# A minibinder at the surface of an Ekhidna redoxin

The starting design was a 63-residue helical minibinder set against a redoxin domain-containing protein from Ekhidna sp.

Target sequence: MKPFILTFINTILFSFTVSAQGSFPYSATLTDIQGNEINSNTFTNQGKPLIIDFWGAFCKPCIVKYHSMAEVYKQWQKDTRVKIIIISIDHEKMQSKSKEMIEKYDWPFEAYFDPNQELLEQLSSTSSVPQTFIYDGDFNLIKKKKGARIIPKDPSVDQSKIMEIMHESGSLESLTCDLTEYREAVKLAAKEE

Starting binder: MKNVERLLKILEKYPKLKEAYEFVKKNAKFIESHGFTEQEIDEIAEYIKEHPKNFAEAYFQPP

The predicted pose of the binder on its target:
């Protein structure tokens, strides 16, 4: 009787260590920008922080956020080795617009499509964009953020003008996203390694 | 809210889009804050005709 109790305890401890390694723990069929199917359970960043970020072609706040993230991404990679994966919820007819935007703006992110929201529905109770999920190297969720805090690049500009500026789409270059919450979460995710 | 009113006028022509119409109307201020052009509104309307539930909730659900 006593030997079986010790064996049971050791088995439980062994099981917990196995679950700390492996693939991204959510399985969904996505499409890459070439149209190939890929499962989200293959997502990895070699044990380093991972951002999963959902967007769409009509999401102006998403576009401003990605302009801001693209400006700092090389520094974030240097500091933390973080990878950013962007996932469009656009249906097939709109995917060519999303691809054109990625190329036009030279966004340096790995990109996929989730048109049926198969992945988004596993991560969130809401279907809206933007949504950002930040994981550490063991795929523990460090930060979940809905929306994006869009601010004028010029601090003398009144924030009440943001809707007017976004309405004139050629003026998005005067806007930026406050990236403080994302940067702090990525730093925290890197420390838990 | 000129561009949201344009979208609503297009959607009201299609009885099967009543749920999308009501969602857009309910969230009109949030949608207007996106600053869509008239051309973008026309593209959105065509997309809603094809995908009424996914589009309205995905793009226009307030945080």
């Amino acid at each position: 009787m006593k030997p079986f109790i010790l064996t049971f305890i050791n088995t439980i401890l062994f099981s917990f260590t196995v679950s700390a390694q492996g693939s991204f723990p959510y399985s969904a069929t996505l499409t890459d920008i070439q149209g190939n199917e890929i499962n989200s359970n293959t997502f990895t960043n070699q044990g380093k922080p991972l951002i999963i970020d959902f967007w769409g072609a009509f999401c102006k706040p998403c576009i401003v956020k990605y302009h801001s993230m693209a400006e700092v991404y090389k520094q974030w990679q240097k500091d933390t080795r973080v990878k950013i994966i962007i996932i469009s919820i656009d249906h097939e007819k709109m995917q060519s617009k999303s691809k054109e935007m990625i190329e036009k703006y030279d966004w340096p992110f790995e990109a996929y499509f989730d048109p049926n929201q198969e992945l988004l529905e596993q991560l969130s109770s809401t279907s809206s964009v933007p949504q950002t999920f930040i994981y550490d190297g063991d795929f523990n969720l460090i930060k979940k953020k809905k929306g994006a805090r869009i601010i004028p690049k010029d601090p003398s500009v009144d924030q009440s003008k943001i809707m007017e500026i976004m309405h004139e789409s050629g003026s998005l270059e005067s806007l930026t996203c406050d990236l403080t919450e994302y940067r702090e979460a990525v730093k925290l995710a890197a420390k838990e390694e | 809210m000129k561009n949201v009113e344009r979208l609503l006028k297009i959607l009201e022509k299609y009885p099967k889009l009543k749920e999308a119409y009501e969602f857009v109307k309910k969230n009109a201020k949030f949608i207007e804050s996106h600053g869509f052009t008239e051309q973008e509104i026309d593209e959105i309307a065509e997309y809603i005709k094809e995908h009424p539930k996914n589009f309205a909730e995905a793009y226009f659900q307030p945080p």

All structures and binding outcomes described here were computed rather than measured.

Binder residues Phe36, Ile44, Phe55 and Tyr59 gathered around Phe58, on a target loop. Tyr59 also hydrogen-bonded to target Asp90, while its neighbour Ala58 made a backbone hydrogen bond with target Val129. On one flank, binder Tyr47, Glu50 and His51 met the target's His91, Lys93 and Met94. On the other, binder Ser33 lay against target Met163, and binder His34 against target Lys60.

## Around target Phe58

The first step changed binder Phe36 to Tyr and Phe55 to Gln, and predicted binding stayed about the same. Tyr36, in the loop after helix 2, kept the contact with target Phe58, added a hydrogen bond to its backbone and reached target Lys60. Gln55, in helix 4, gave up the old ring's contact with Phe58 and found no lasting partner. The starting design remained the current lead.

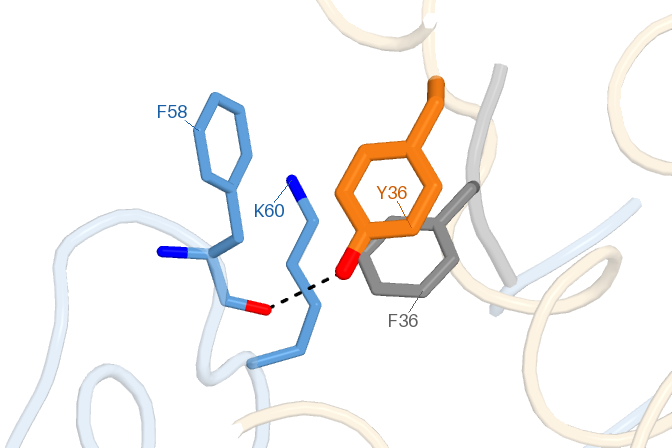
Phe36 to Tyr beside target Phe58 and Lys60, with the old side chain gray, the new one orange and target residues blue. Dashes in these pictures mark polar contacts in a single prediction; the discussion ignores those that don't recur across predictions.

Made alone, Phe55 to Gln gave a predicted loss. The binder could not be placed reliably, so its new contacts were unknown. Comparison with the previous step suggested that removing this ring from target Phe58 had a cost, which Tyr36 had offset.

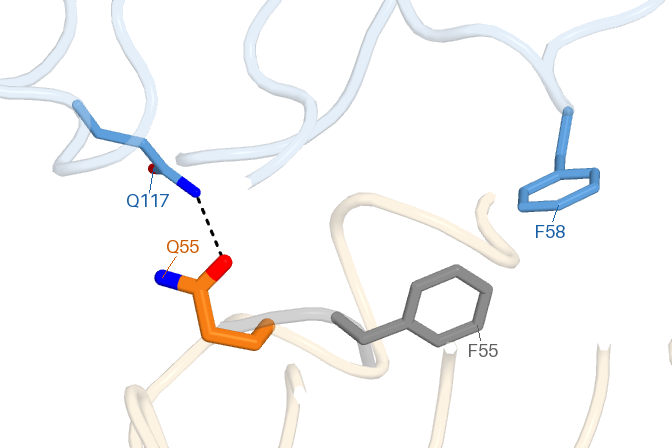
Phe55 to Gln, with target Phe58 and Gln117.

Pairing His34 to Gln with Phe36 to Tyr produced a large predicted gain. Where the histidine in helix 2 had rested on target Lys60, Gln34 only grazed Lys60, Pro61 and Met166. Tyr36 again offered target Phe58 both a ring and a hydrogen bond, and its own backbone bonded to target His167. Between the two mutations, the backbone of binder Gly35 gained bonds to Lys60 and His167. The whole loop appeared better seated, although neither mutation could take sole credit. Both were carried forward in the current lead.

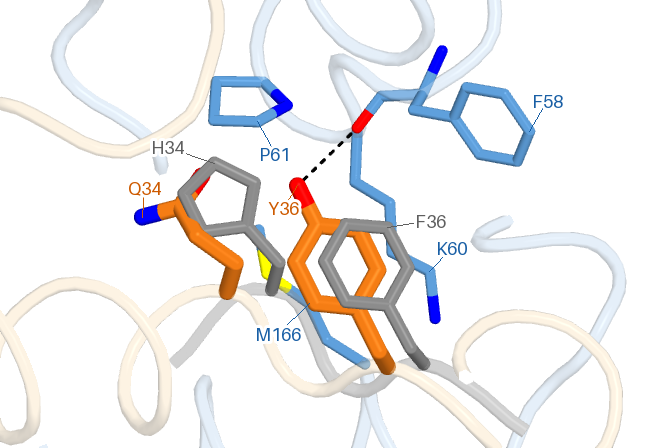
His34 to Gln and Phe36 to Tyr among target Phe58, Lys60, Pro61 and Met166.

With Tyr59 to Met, in helix 4, the binder was predicted to bind much more weakly. The tyrosine had fitted among target Gly56, Phe58, Cys59, Ile89 and Val129, hydrogen-bonding to Asp90 and the backbone of Ala57 and Phe58. No dependable arrangement emerged for the mutant, but methionine, with neither a flat ring nor a hydroxyl, probably could not reproduce that network.

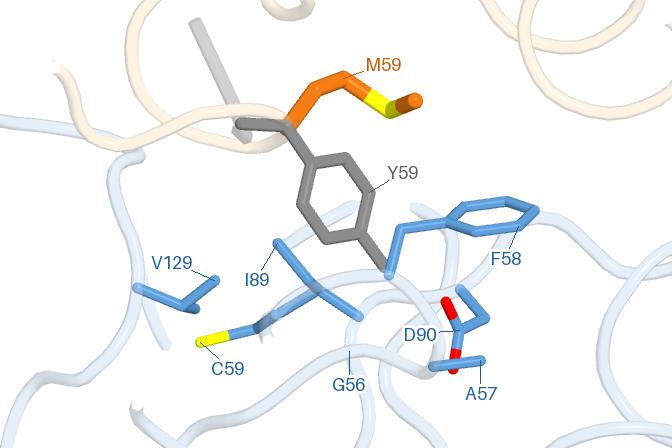
Tyr59 to Met, with target Gly56 through Cys59, Ile89, Asp90 and Val129.

Tyr47 to Lys together with Ala58 to Leu brought a large predicted loss, and the binder's placement was again uncertain. Tyr47, in helix 3, had leaned on target Met94. Ala58, in helix 4, had touched target Ile89 while bonding to the backbone of Val129. Leucine may have crowded that close approach, or lysine may have been a poor substitute for the ring; the step did not separate the two.

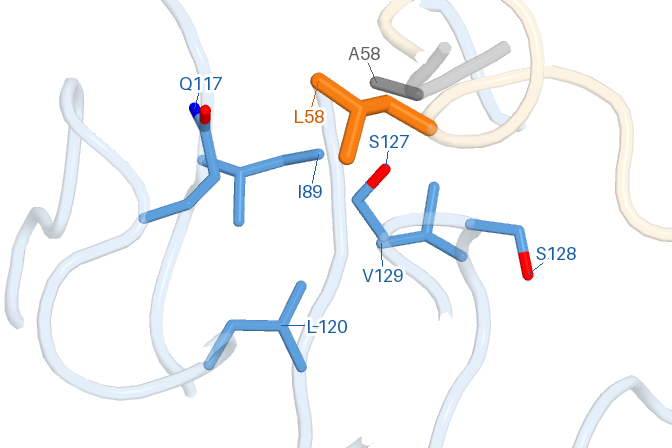
Ala58 to Leu near target Ile89, Gln117, Leu120 and Ser127 through Val129.

## Beside target His91

Changing His51 to Val, in the binder loop between helices 3 and 4, yielded a predicted gain. Both side chains lay against target His91, and the mutant actually shed contacts elsewhere, including those of binder Asn54 with His91. A compact nonpolar group may have suited the target's ring better than a second histidine, but the contacts alone did not explain the result. Val51 joined the current lead.

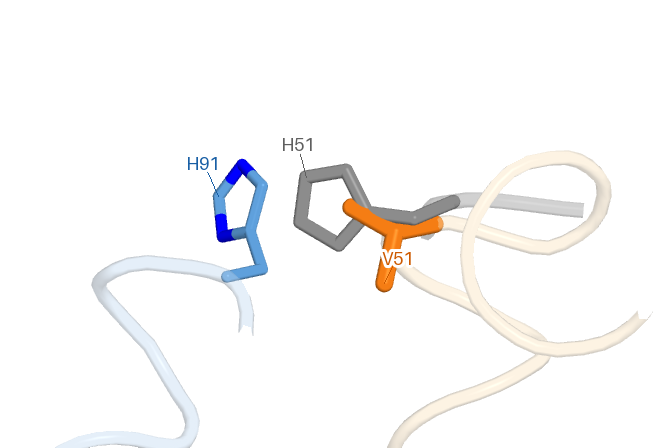
His51 to Val next to target His91.

On this background, Phe55 to Gln was predicted to bind more weakly. The phenylalanine had bridged target Phe58 and Met94, whereas the glutamine touched target His91 and hydrogen-bonded to the backbone of Ile89 and Pro115. Polar groups must give up water to form such bonds, so these probably returned less than the nonpolar packing they replaced.

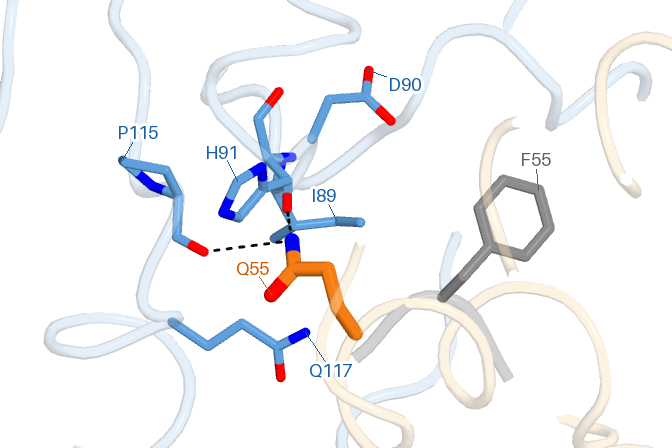
Phe55 to Gln, with the old binder laid onto the new pose, near target Ile89, Asp90, His91, Pro115 and Gln117.

## Helix 4 and the target loop from Ser127 to Pro130

Shortening binder Glu57 to Asp made no appreciable difference to predicted binding. Either acid merely brushed target Ser127 and Ser128, so side-chain length apparently mattered little here. The current lead kept Glu57.

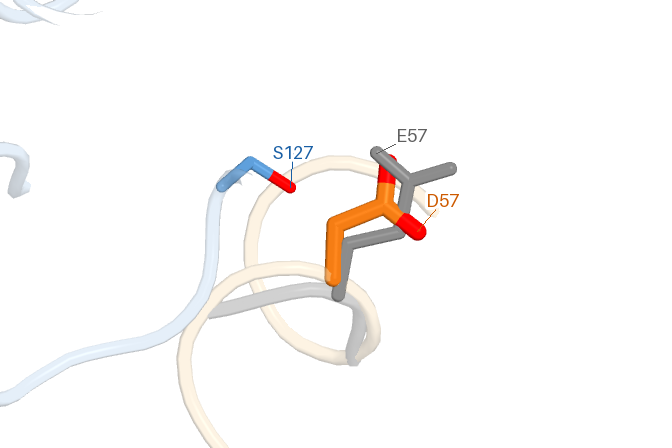
Glu57 to Asp beside target Ser127.

The next step combined Gln34 to Arg with Glu57 to Ile, for a predicted loss. Arg34 exchanged the glutamine's light contacts for a hydrogen bond to the backbone of target Val129, while Ile57 stayed at the margin near target Ser127. At the binder's tail, Pro62 lost its backbone bond to target Ser128, and Pro63 left Val129. The long arginine may have displaced the tail, though a cost from isoleucine could not be excluded.

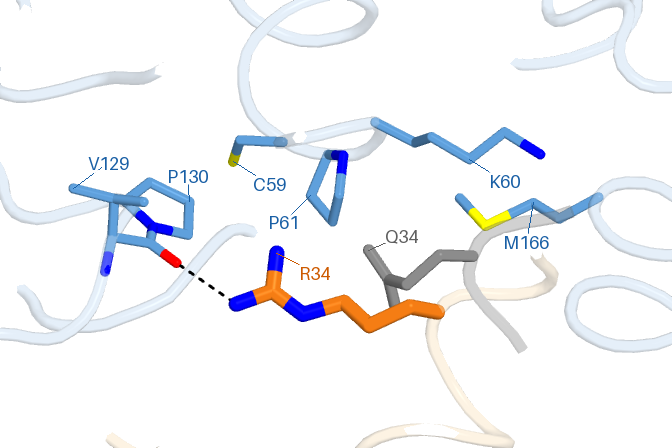
Gln34 to Arg, with target Cys59 through Pro61, Val129, Pro130 and Met166.

Mutating Tyr59 to Val caused a large predicted loss. Of the tyrosine's many partners, valine retained only target Phe58, and it made no hydrogen bonds to the target. The effect spread: binder Phe55 came away from Phe58, and binder Ala58 and Pro62 lost their bonds to target Val129 and Ser128. Taken with the methionine result, this suggested that hydrophobicity alone was insufficient at position 59, where tyrosine supplied reach, a ring and a polar tip.

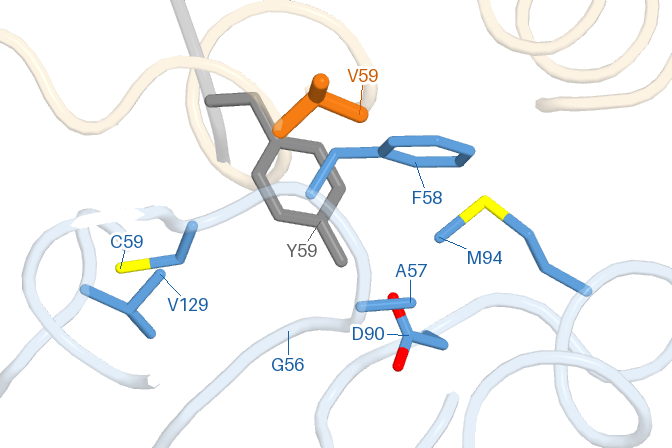
Tyr59 to Val, with target Gly56 through Cys59, Asp90, Met94 and Val129.

## The rim of the interface

A binder carrying Ser33 to Phe, in helix 2, was predicted to bind more weakly. The ring kept serine's contact with target Met163 and added Ile162, while binder Gln34 gained a bond to the backbone of target Lys60. These added contacts left the loss unexplained.

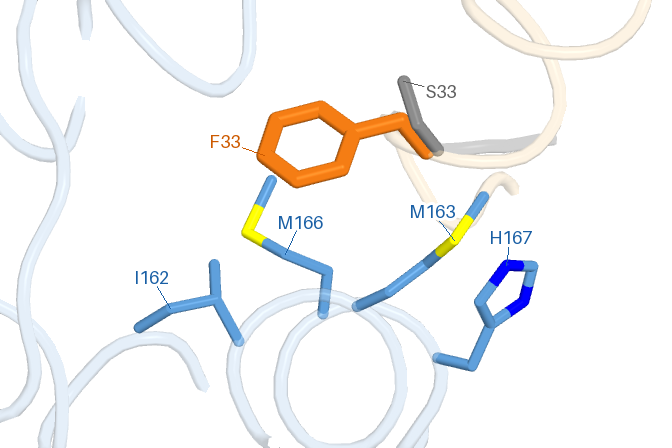
Ser33 to Phe facing target Ile162, Met163, Met166 and His167.

At the binder's C-terminus, Pro63 to Asp led to a predicted loss. Proline had nestled against target Val129, Pro130, Lys146 and Gly147. Aspartate kept only Lys146, without forming a salt bridge, and the bond from binder Pro62 to target Ser128 disappeared. The rigid, nonpolar proline probably both covered this patch and held the preceding backbone in position.

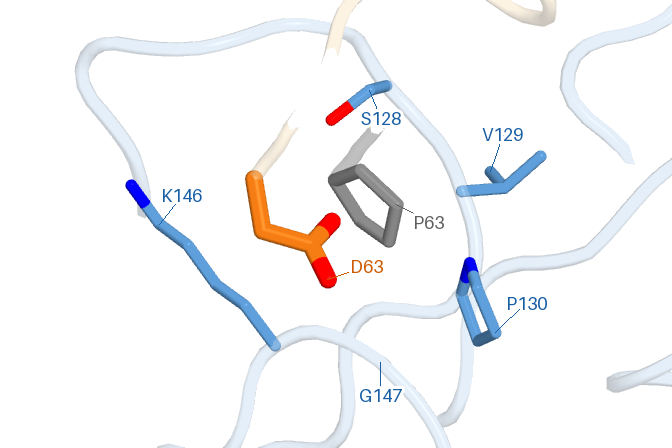
Pro63 to Asp, with target Ser128 through Pro130, Lys146 and Gly147.

Val51 to Gly and Ala58 to Ser, made together, resulted in a predicted loss. Glycine had no side chain to lay on target His91, although binder Pro52 now touched it. Ser58 kept the backbone bond to target Val129 but traded packing against Ile89 for a hydrogen bond to Gln117, and the binder's tail lost contacts with target Ser128 and Val129. Each mutation removed a small nonpolar contact, and either could have been responsible.

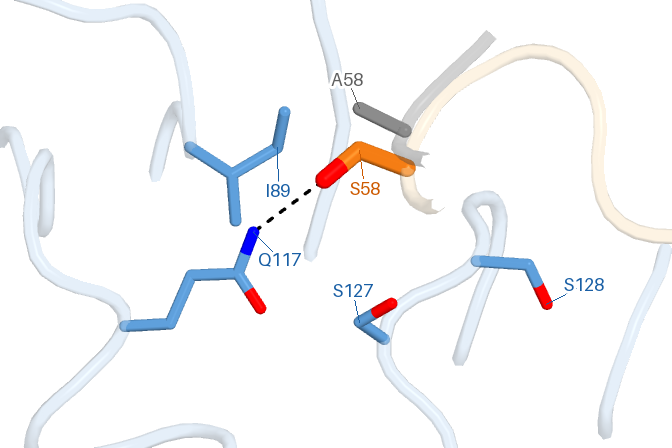
Ala58 to Ser near target Ile89, Gln117, Ser127 and Ser128.

Glu57 to Gln left predicted binding essentially level, and the current lead stood. The amide skimmed target Ser127 and Ser128 as the acid had, and lightly reached Gln117. Negative charge at this binder position therefore seemed dispensable.

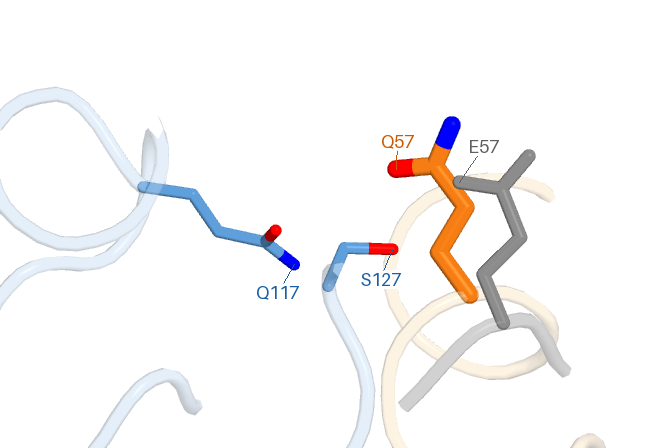
Glu57 to Gln beside target Gln117 and Ser127.

After Glu32 to Asp, in helix 2, the binder was predicted to bind more tightly. Glutamate had made only glancing contact with target His167, whereas Asp32 hydrogen-bonded to it through the binder's backbone. Since the charge was unchanged, the shorter side chain may have acted indirectly, letting the end of the helix settle against the target. This design became the current lead.

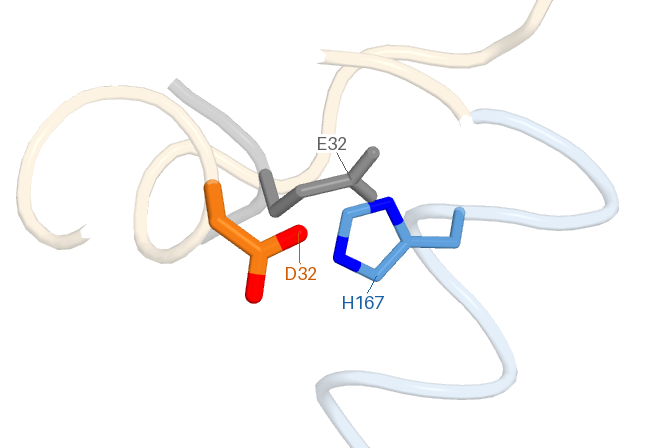
Glu32 to Asp next to target His167.

## Between target Phe58 and Met94

Phe55 to Gln, now in the presence of Asp32, registered a predicted loss. The ring's contacts with target Phe58 and Met94 gave way to contact with His91 and a bond to the backbone of Pro115. Farther off, binder Tyr36 lost its bond to target His167, and binder Pro63 slipped from target Val129 and Pro130. The gain at helix 2 had apparently not made the ring expendable.

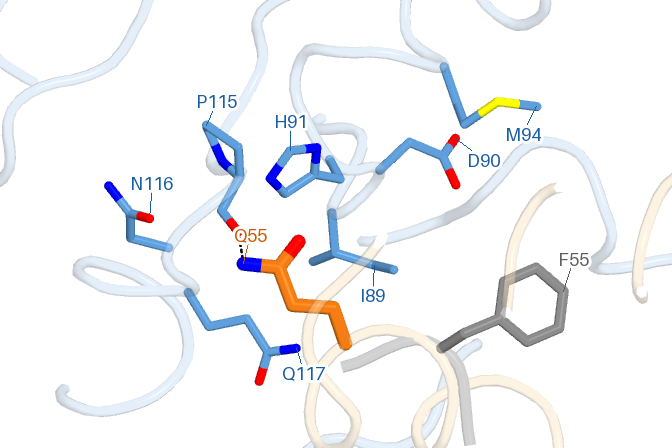
Phe55 to Gln, with target Ile89 through His91, Met94 and Pro115 through Gln117.

Combining Phe55 to Gln with its helix 4 neighbour, Ala56 to Leu, also gave a predicted loss. Like the alanine before it, Leu56 made no persistent contact with the target. Gln55 left target Phe58 and Met94 and bonded to the backbone of Ile89 and His91, while binder Asp32 and Pro63 lost contacts. Once more, new hydrogen bonds seemed a poor exchange for aromatic packing.

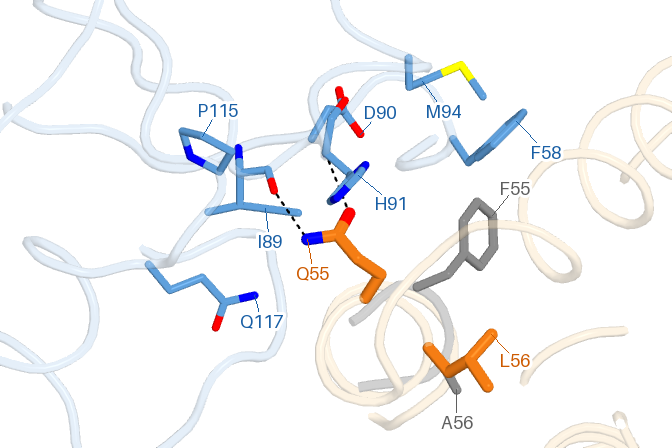
Phe55 to Gln and Ala56 to Leu, with target Phe58, Ile89 through His91, Met94, Pro115 and Gln117.

## The interface as a whole

The best design carried Glu32 to Asp, His34 to Gln, Phe36 to Tyr and His51 to Val. It was predicted to bind much more tightly than the starting design, and its interface was modelled with confidence.

Final binder: MKNVERLLKILEKYPKLKEAYEFVKKNAKFIDSQGYTEQEIDEIAEYIKEVPKNFAEAYFQPP

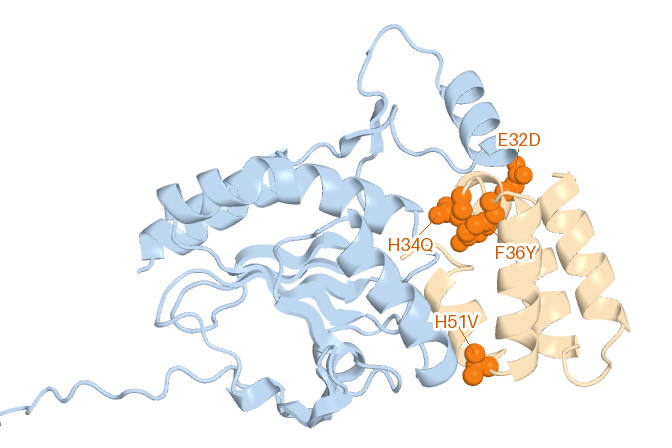
The final complex, with the target pale blue, the binder pale orange and the side chains that differ from the start as orange spheres.

The predictions favored a largely aromatic enclosure for target Phe58, built from binder Tyr36, Ile44, Tyr47, Phe55 and Tyr59. Tyrosine suited positions 36 and 59, where a ring could pack and a hydroxyl could find a partner, while position 55 preferred phenylalanine to glutamine. Around this core, the favored binder had compact nonpolar residues, Val51 on target His91 and Ala58 on target Ile89, with Pro63 covering target Val129 and Pro130. Backbone hydrogen bonds came from binder positions 32, 35, 36, 58 and 62, and binder Glu40, Glu43 and Glu50, none of them varied, paired with target Lys60, Lys97 and Lys93.

At the binder's rim, the predictions favored a short acid at 32 and glutamine at 34 alongside Tyr36, and they accepted Glu, Asp or Gln at 57. They weighed most heavily against replacing Tyr59 with an aliphatic side chain or combining Lys47 with Leu58. They also disfavored a bulky ring at 33, an acid at 63, and the exchange of nonpolar packing at 55 for extra hydrogen bonds.